User: The target is an acylphosphatase from Tropicimonas: MEWDVVKVRVHGRVQGVGYRAWCREEAAVRGLNGWVRNESDGSVTVLIAGPTSTVAEMARLLEHGPSAARVTEVESAHHSGKVAQGFRIEL

The starting antibody Fv, numbered sequentially along its heavy (H:) and light (L:) chains, is: VH: EVQLVESGGGLVQPGGSLRLSCAASGFTFSRYLMHWVRQAPGKGLEWVAYIRPRRGETYYADSVKGRFTISADTSKNTAYLQMNSLRAEDTAVYYCARSLGLFEFFFGTLGYWGQGTLVTVSS VL: DIQMTQSPSSLSASVGDRVTITCRASQSISNYLAWYQQKPGKAPKLLIYSTFVLESGVPSRFSGSRSGTDFTLTISSLQPEDFATYYCQQSYDYPSLTFGQGTKVEIK

A model of the two together, with the target as the first chain:
Amino acid sequence: MEWDVVKVRVHGRVQGVGYRAWCREEAAVRGLNGWVRNESDGSVTVLIAGPTSTVAEMARLLEHGPSAARVTEVESAHHSGKVAQGFRIEL
Amino acid sequence: EVQLVESGGGLVQPGGSLRLSCAASGFTFSRYLMHWVRQAPGKGLEWVAYIRPRRGETYYADSVKGRFTISADTSKNTAYLQMNSLRAEDTAVYYCARSLGLFEFFFGTLGYWGQGTLVTVSS
Amino acid sequence: DIQMTQSPSSLSASVGDRVTITCRASQSISNYLAWYQQKPGKAPKLLIYSTFVLESGVPSRFSGSRSGTDFTLTISSLQPEDFATYYCQQSYDYPSLTFGQGTKVEIK
């Protein structure tokens, strides 16, 4: 089964807009594993793991974020480490 | 509100040259791949070229390599296709298209298309 | 070089029919398969990406499926606005992109 793990750094107006709560909800309903966290530079980092097509769908959502967000840039790379089951907000 | 508008098509003689433009709006231009796809009258779609504007990275279909040059001007949010040594088989509607998203696995999926511009290569 | 072979080249159908279009890749392309719809005189429109995922605004009567290197676009109940030409396209061999030759869906 094709499976993907993608680490994403999301820039723009993405903190203080409900991004992390929204991200966790969208990932959970899709059965994706990973986490989301705020970074000190104002960006948000997301790790998502799951079936390739589900990761692709979630990636499209991350480029837009919740209605209050304004995403200006996304940086991504494949991630080779293990990903615990479930999706959570990290500090 | 992604918009792509092609221009520059027209009638040109074999061996001639033509430059197409694709004016883009509604997105951060430098972050997406821009593609050209052509369609000969009554025929299917044929991918022609792409550019990654931020890096200047380009690739071409074998049918146009050495004759066509894709470029971009990020200050004008515009991609270009310089077509040289034109042949009758280059007659087509030329579409510009933007990659679906910002992730590498979307770079080859054509999420947004312009209306096309007709190039006719005829004596 | 990855060849994409669509079948049939054309078909006639009535409103309400279930329509299936097949696209075969000459080698494994994982889920890097998109479907486009094109109406006469118009640009293509993305319908499905990553084999299964409907683009925003695409009606749920459209679906994609896969068995190995065989990919299928299904329209569960054909509507008048669905008469068009459909193309599959692989992006696995990026930067080399290949379209199928197209399938024209015509009114019976």

Reply: Every structure and binding outcome here comes from a structure prediction model, and none is measured in an assay.

User: What happens with H:L102->H and L:S50->L together?

Reply: The variant ranks far lower than the start. Originally, H:L102 in CDR-H3 rests against target E63 and V74 and hydrogen-bonds to E63 through its backbone, while L:S50 in CDR-L2 hydrogen-bonds to target S53. Leucine lacks serine's hydroxyl, but the variant cannot be placed reliably on the target, so its contacts and the cause of the drop are unknown.

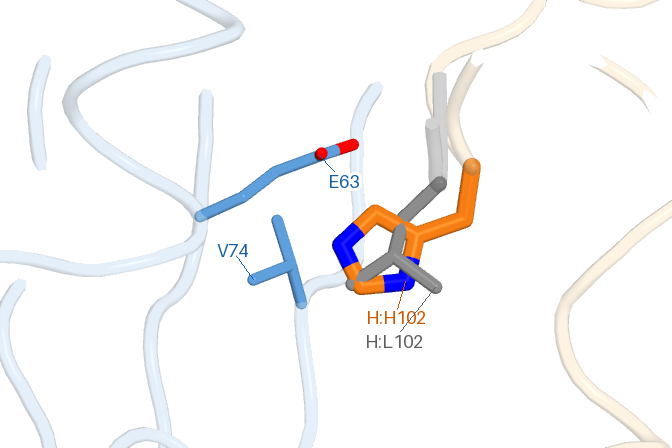
H:L102->H beside target E63 and V74, with the old side chain gray, the new one orange and target residues blue. The close-ups each come from a single predicted structure, whose polar contacts are dashed; the text follows the consensus of the predictions, so the two can differ.

User: How about H:L100->E with H:L102->M?

Reply: This ranks worse. In CDR-H3, H:L100 lies against target R60, and glutamate adds a salt bridge and a backbone hydrogen bond there. However, H:M102 loses the leucine's contact with target V74, the binder moves, and H:F105 leaves target A59. An attractive new charge pair can come with losses elsewhere.

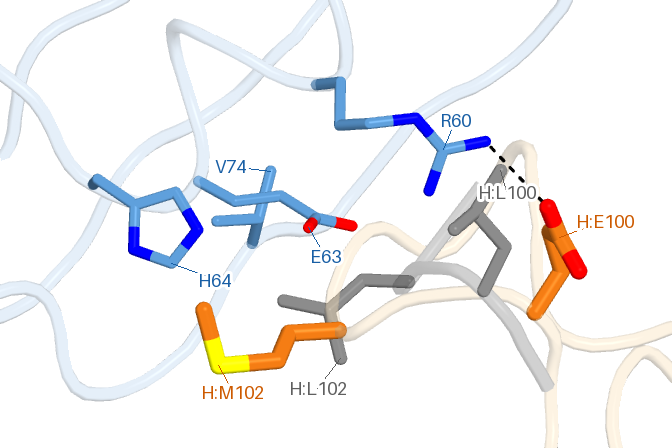
H:L100->E and H:L102->M with target R60, E63, H64 and V74.

User: And H:F103->S alone?

Reply: Predicted affinity rises sharply, and this becomes the working design. The CDR-H3 phenylalanine spans target V6, V8, A59, E63, V74 and S76. Serine keeps the V74 contact and hydrogen-bonds to E63 through both side chain and backbone. The binder settles differently, bringing H:F105 onto target V6 and H:R55 into a salt bridge with target E73. A small polar residue probably lets the loop seat better than the ring does.

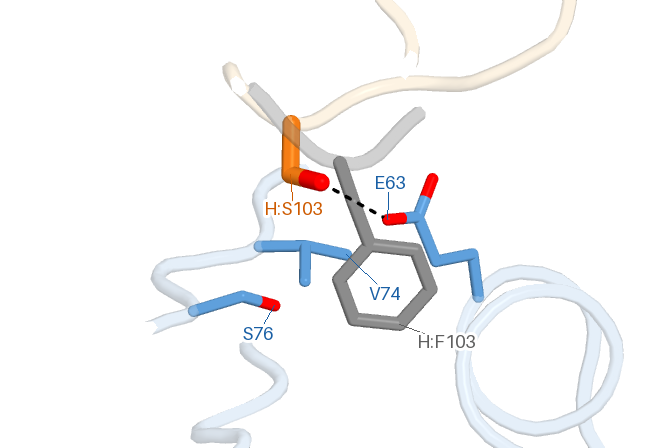
H:F103->S near target E63, V74 and S76, with the old binder overlaid on the new pose.

User: With that serine in place, what do H:F106->Y and L:V53->T do?

Reply: They rank much worse than the working design. H:F106 in CDR-H3 sits against the target helix at A59, R60 and E63, and tyrosine trades this for a hydrogen bond to the backbone of target A56. In CDR-L2, L:V53 contacts target S53, which threonine only grazes. L:Y49 also leaves target R60. Both changes add a hydroxyl where close nonpolar contact may matter more.

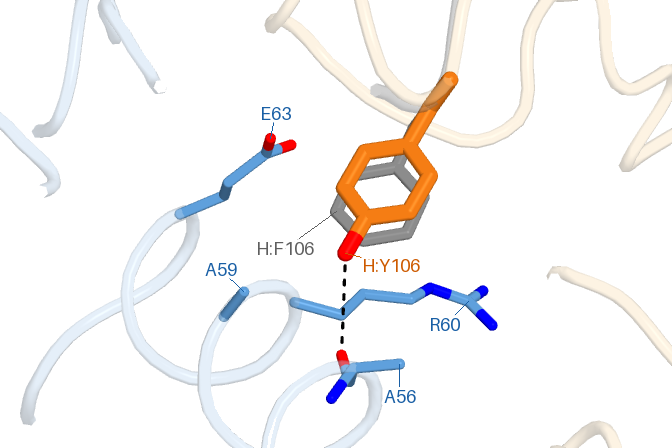
H:F106->Y with target A56, A59, R60 and E63.

User: What about L:Y49->R plus L:F52->R?

Reply: Predicted affinity falls steeply. The framework residue L:Y49 leans on target R60, and L:F52 in CDR-L2 covers target T52 and S53. No dependable arrangement emerges for the variant. Losing both rings and placing positive charge near R60 could be responsible, but that is an inference.

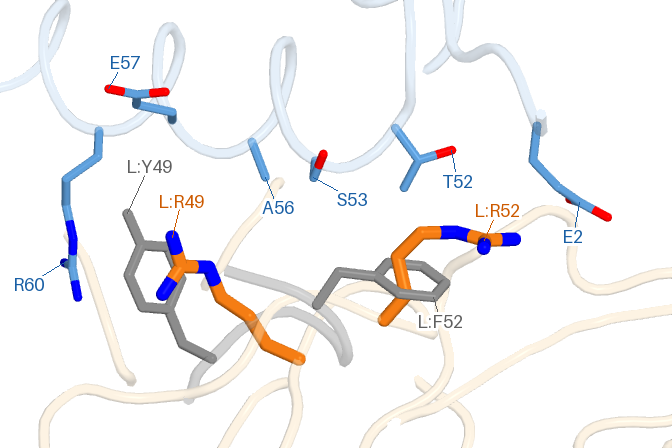
L:Y49->R and L:F52->R with target E2, T52, S53, A56, E57 and R60.

User: How does L:Y49->Q fare alongside L:E55->T?

Reply: It ranks far lower. Glutamine only brushes target A56 and R60, and threonine gives up the salt bridge from L:E55 in CDR-L2 to R60. H:F105 also slips off target S76 and A77. New heavy-chain salt bridges to target E73 and E75 apparently cannot compensate for the weaker hold on R60.

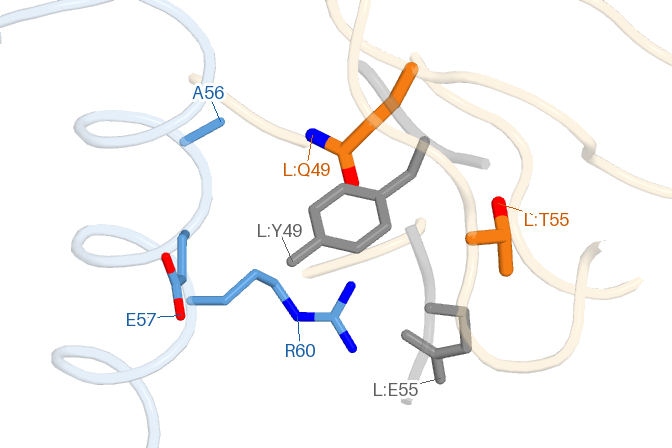
L:Y49->Q and L:E55->T with target A56, E57 and R60.

User: What does L:V53->R do by itself?

Reply: It is predicted to be very harmful. Valine simply rests against target S53, whereas arginine hydrogen-bonds to it and forms a salt bridge with target E57. These contacts look favorable and do not explain the result. The position may just prefer a compact, nonpolar side chain.

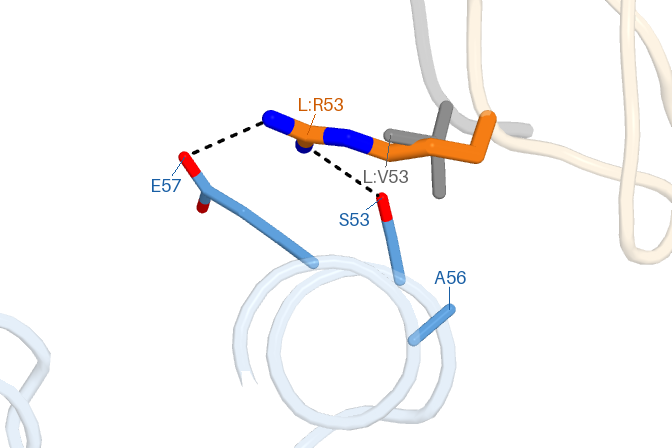
L:V53->R with target S53, A56 and E57.

User: And H:L102->M with H:S103->T?

Reply: The pair ranks lower. Both residues keep their hydrogen bonds to target E63. Methionine exchanges target V71 for contact with E63 and E73, and threonine also reaches target S76. Elsewhere, H:F105 loses target A77, L:Y49 loses target R60, and H:R54 replaces H:R55 as the partner of E73. The altered loop may fit less well, though neither change can be singled out.

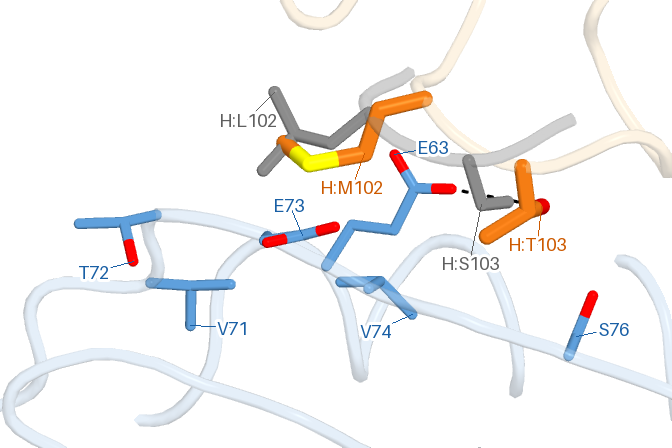
H:L102->M and H:S103->T with target E63, V71, T72, E73, V74 and S76.

User: What comes of H:R31->Y and L:S30->R?

Reply: The variant ranks higher, and both changes join the working design. In CDR-H1, tyrosine keeps the arginine's contact with target T72 but drops its hydrogen bond to the backbone of target V71. In CDR-L1, L:S30 has no lasting partner, while the longer arginine reaches target H78. H:R52 also gains a salt bridge with target E73. The added reach may help, but the credit belongs to the pair.

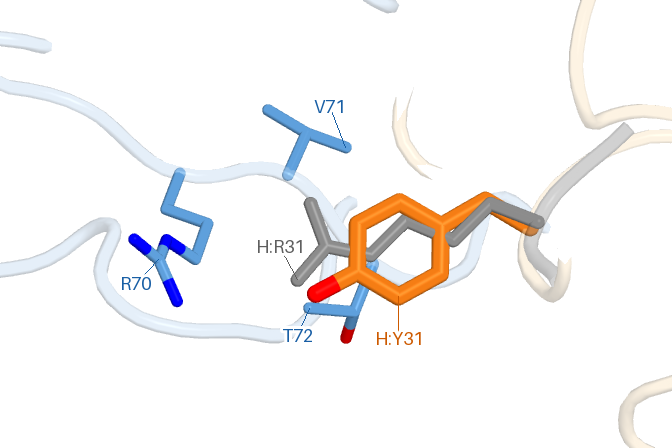
H:R31->Y with target R70, V71 and T72.

User: Does H:R55->H make a difference?

Reply: It is predicted to be harmless, ranking about the same, and the working design keeps arginine. This CDR-H2 residue forms a salt bridge with target E73, which the shorter, mostly neutral histidine hardly reaches. The bridge seems dispensable, perhaps because H:R52 also pairs with E73.

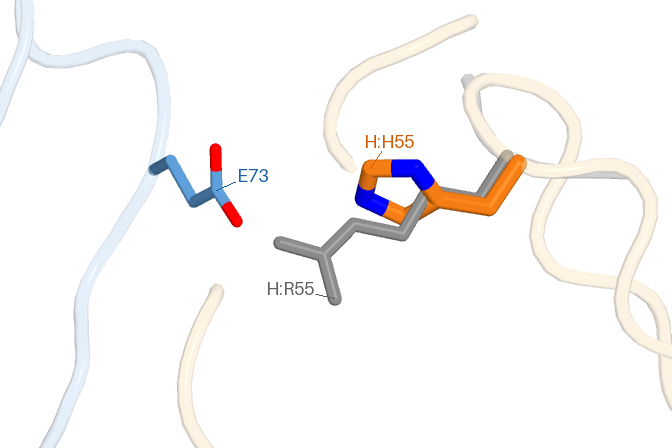
H:R55->H beside target E73.

User: How about H:F105->W together with L:Y32->L?

Reply: That ranks far worse. H:F105 in CDR-H3 lies across the target's strands at V6, S76, A77 and H78, and the bulkier tryptophan retains only V6 and S76. Leucine in CDR-L1 cannot make the hydrogen bond from L:Y32 to H78. Both changes remove contact with that histidine, a plausible cause of the drop.

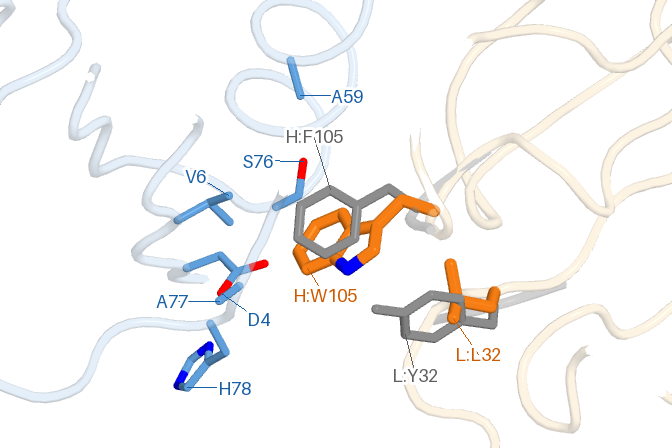
H:F105->W and L:Y32->L with target D4, V6, A59, S76, A77 and H78.

User: What happens with H:L102->K and H:E104->R?

Reply: Predicted affinity rises, and both are carried into the working design. Lysine keeps the leucine's backbone hydrogen bond to target E63 and its contact with V74, and adds hydrogen bonds to the backbones of target E63 and V71. Its amine can donate these, as leucine and methionine side chains cannot. The nearby CDR-H3 position H:104 makes only glancing contact before and after. Reversing its charge may suit the acidic surroundings, including target E75, but the two effects are not separated.

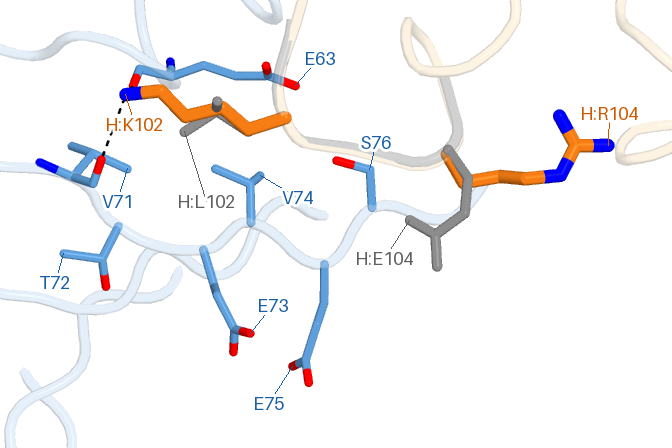
H:L102->K and H:E104->R with target E63, V71, T72, E73, V74, E75 and S76.

User: And H:R52->P with H:L100->A?

Reply: This variant ranks lower. Proline in CDR-H2 removes the salt bridge from H:R52 to target E73, and those from H:R54 and H:R55 disappear too, possibly because the loop is distorted. Alanine makes a backbone hydrogen bond to target R60 but loses the leucine's packing against it. Either loss could matter.

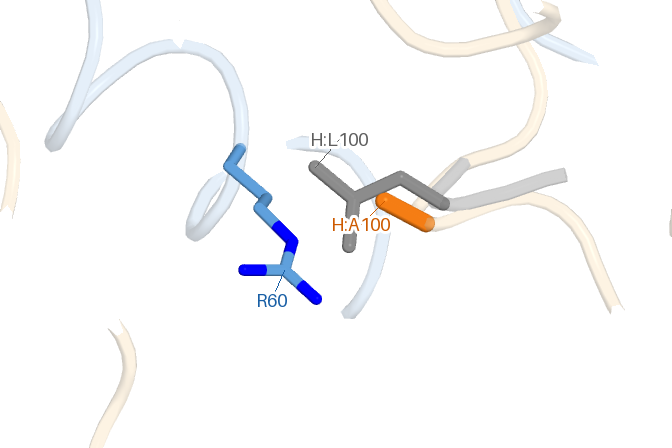
H:L100->A beside target R60.

User: What is the effect of L:Y49->P alone?

Reply: It is predicted to be harmful. In the working design, the tyrosine both lies against target R60 and hydrogen-bonds to it. Proline scarcely reaches R60, and L:F52 also loses target T52. This isolated change supports a role for the tyrosine, although proline may disturb the backbone as well.

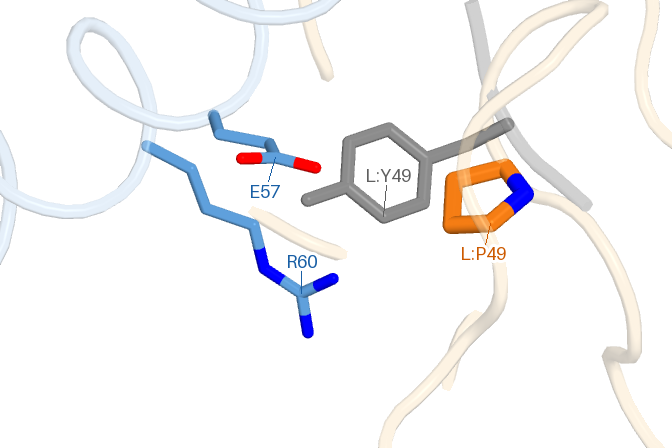
L:Y49->P with target E57 and R60.

User: How do H:Y31->L and H:S103->F turn out?

Reply: Predicted affinity falls a long way. Leucine contacts target E73 where tyrosine contacts T72. Phenylalanine reaches target V8, A59 and E63 but sacrifices the serine's hydrogen bonds to E63 and S76. H:K102 also loses its bond to target V71, H:F105 leaves S76, and H:R52 lets go of E73. Although two changes are involved, the result agrees with the earlier gain from removing this ring.

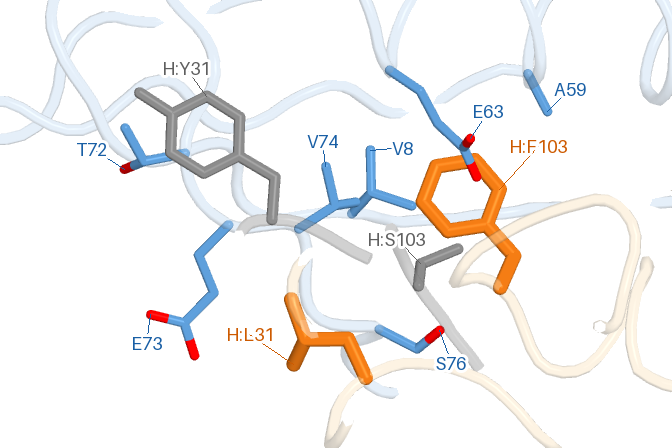
H:S103->F and H:Y31->L with target V8, A59, E63, T72, E73, V74 and S76.

User: What about L:S50->H?

Reply: The ranking is essentially unchanged, so serine stays. In the working design it only skims target A56. Histidine sits more closely against that residue with no predicted benefit, suggesting there is room here but little to gain from filling it.

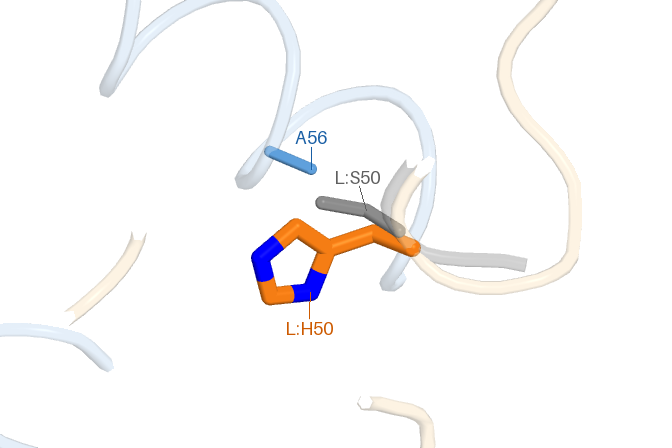
L:S50->H beside target A56.

User: And H:F105->I combined with L:Y49->F?

Reply: Together they rank worse. Isoleucine keeps target V6 and S76 but misses A77 and H78, as tryptophan does. Without the hydroxyl, L:F49 loses the hydrogen bond to target R60 and most of its contact. Shape and hydrogen bonding appear to matter beyond hydrophobicity, though each change's share is unknown.

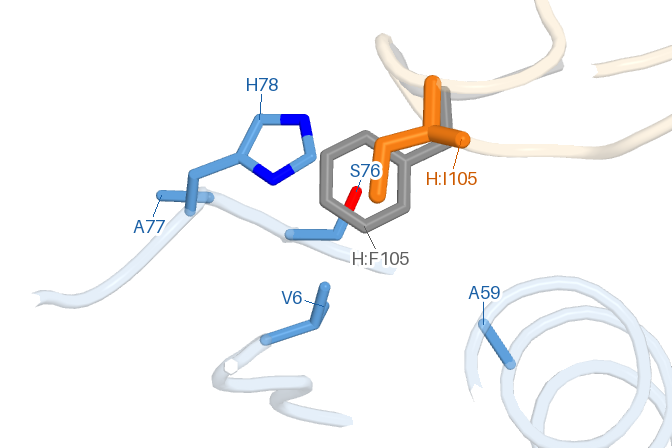
H:F105->I with target V6, A59, S76, A77 and H78.

User: What do H:G101->R and L:R30->L do?

Reply: They rank much lower. H:G101 in CDR-H3 sits at the edge of contact with target E63, and L:R30 lies against target H78 and hydrogen-bonds to it. The variant's placement is too uncertain to read new contacts. Arginine might crowd a turn that needs glycine, and leucine cannot supply the bond to H78, but both explanations are tentative.

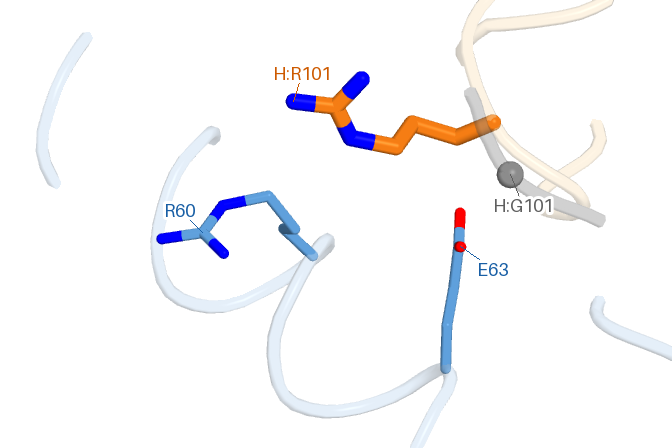
H:G101->R with target R60 and E63.

User: Which design is best overall, and what does this target want from a binder?

Reply: The best carries H:R31->Y, H:L102->K, H:F103->S, H:E104->R and L:S30->R. It ranks far higher than the start, with a confidently predicted interface. Its sequence is: VH: EVQLVESGGGLVQPGGSLRLSCAASGFTFSYYLMHWVRQAPGKGLEWVAYIRPRRGETYYADSVKGRFTISADTSKNTAYLQMNSLRAEDTAVYYCARSLGKSRFFFGTLGYWGQGTLVTVSS VL: DIQMTQSPSSLSASVGDRVTITCRASQSIRNYLAWYQQKPGKAPKLLIYSTFVLESGVPSRFSGSRSGTDFTLTISSLQPEDFATYYCQQSYDYPSLTFGQGTKVEIK

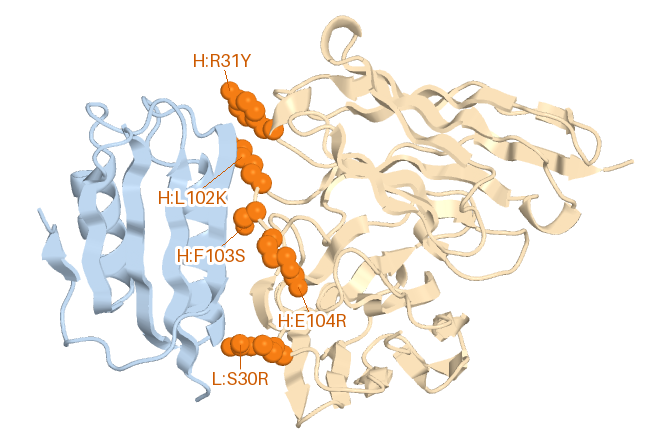
The whole final complex, with the target pale blue, the binder pale orange and side chains that differ from the start as orange spheres.

The predictions favor a CDR-H3 that bridges the target's helix and strands. The clearest preference is for a small hydrogen-bonding serine at H:103, facing target E63 and S76. Beside it, they favor lysine at H:102 to reach the backbones of target E63 and V71, a change seen only with arginine at H:104. Phenylalanine suits H:105, over target V6 and S76 to H78, and H:106, against the helix.

Target R60 is best served by tyrosine at L:49, glutamate at L:55 and leucine at H:100. Target H78 is met by the hydrogen-bonding L:R30 and L:Y32, and target T72 by H:Y31. Much of this evidence comes from paired changes. CDR-H2 arginines complement target E73, although H:55 tolerates histidine, as does L:50.

The predictions argue against a bulky ring at H:103, arginine in place of the compact L:V53, and changes that loosen the hold on target R60, H78 or all of E73's partners at once. An extra salt bridge or broader contact does not by itself raise predicted affinity, so each should be weighed against what the neighboring residues lose.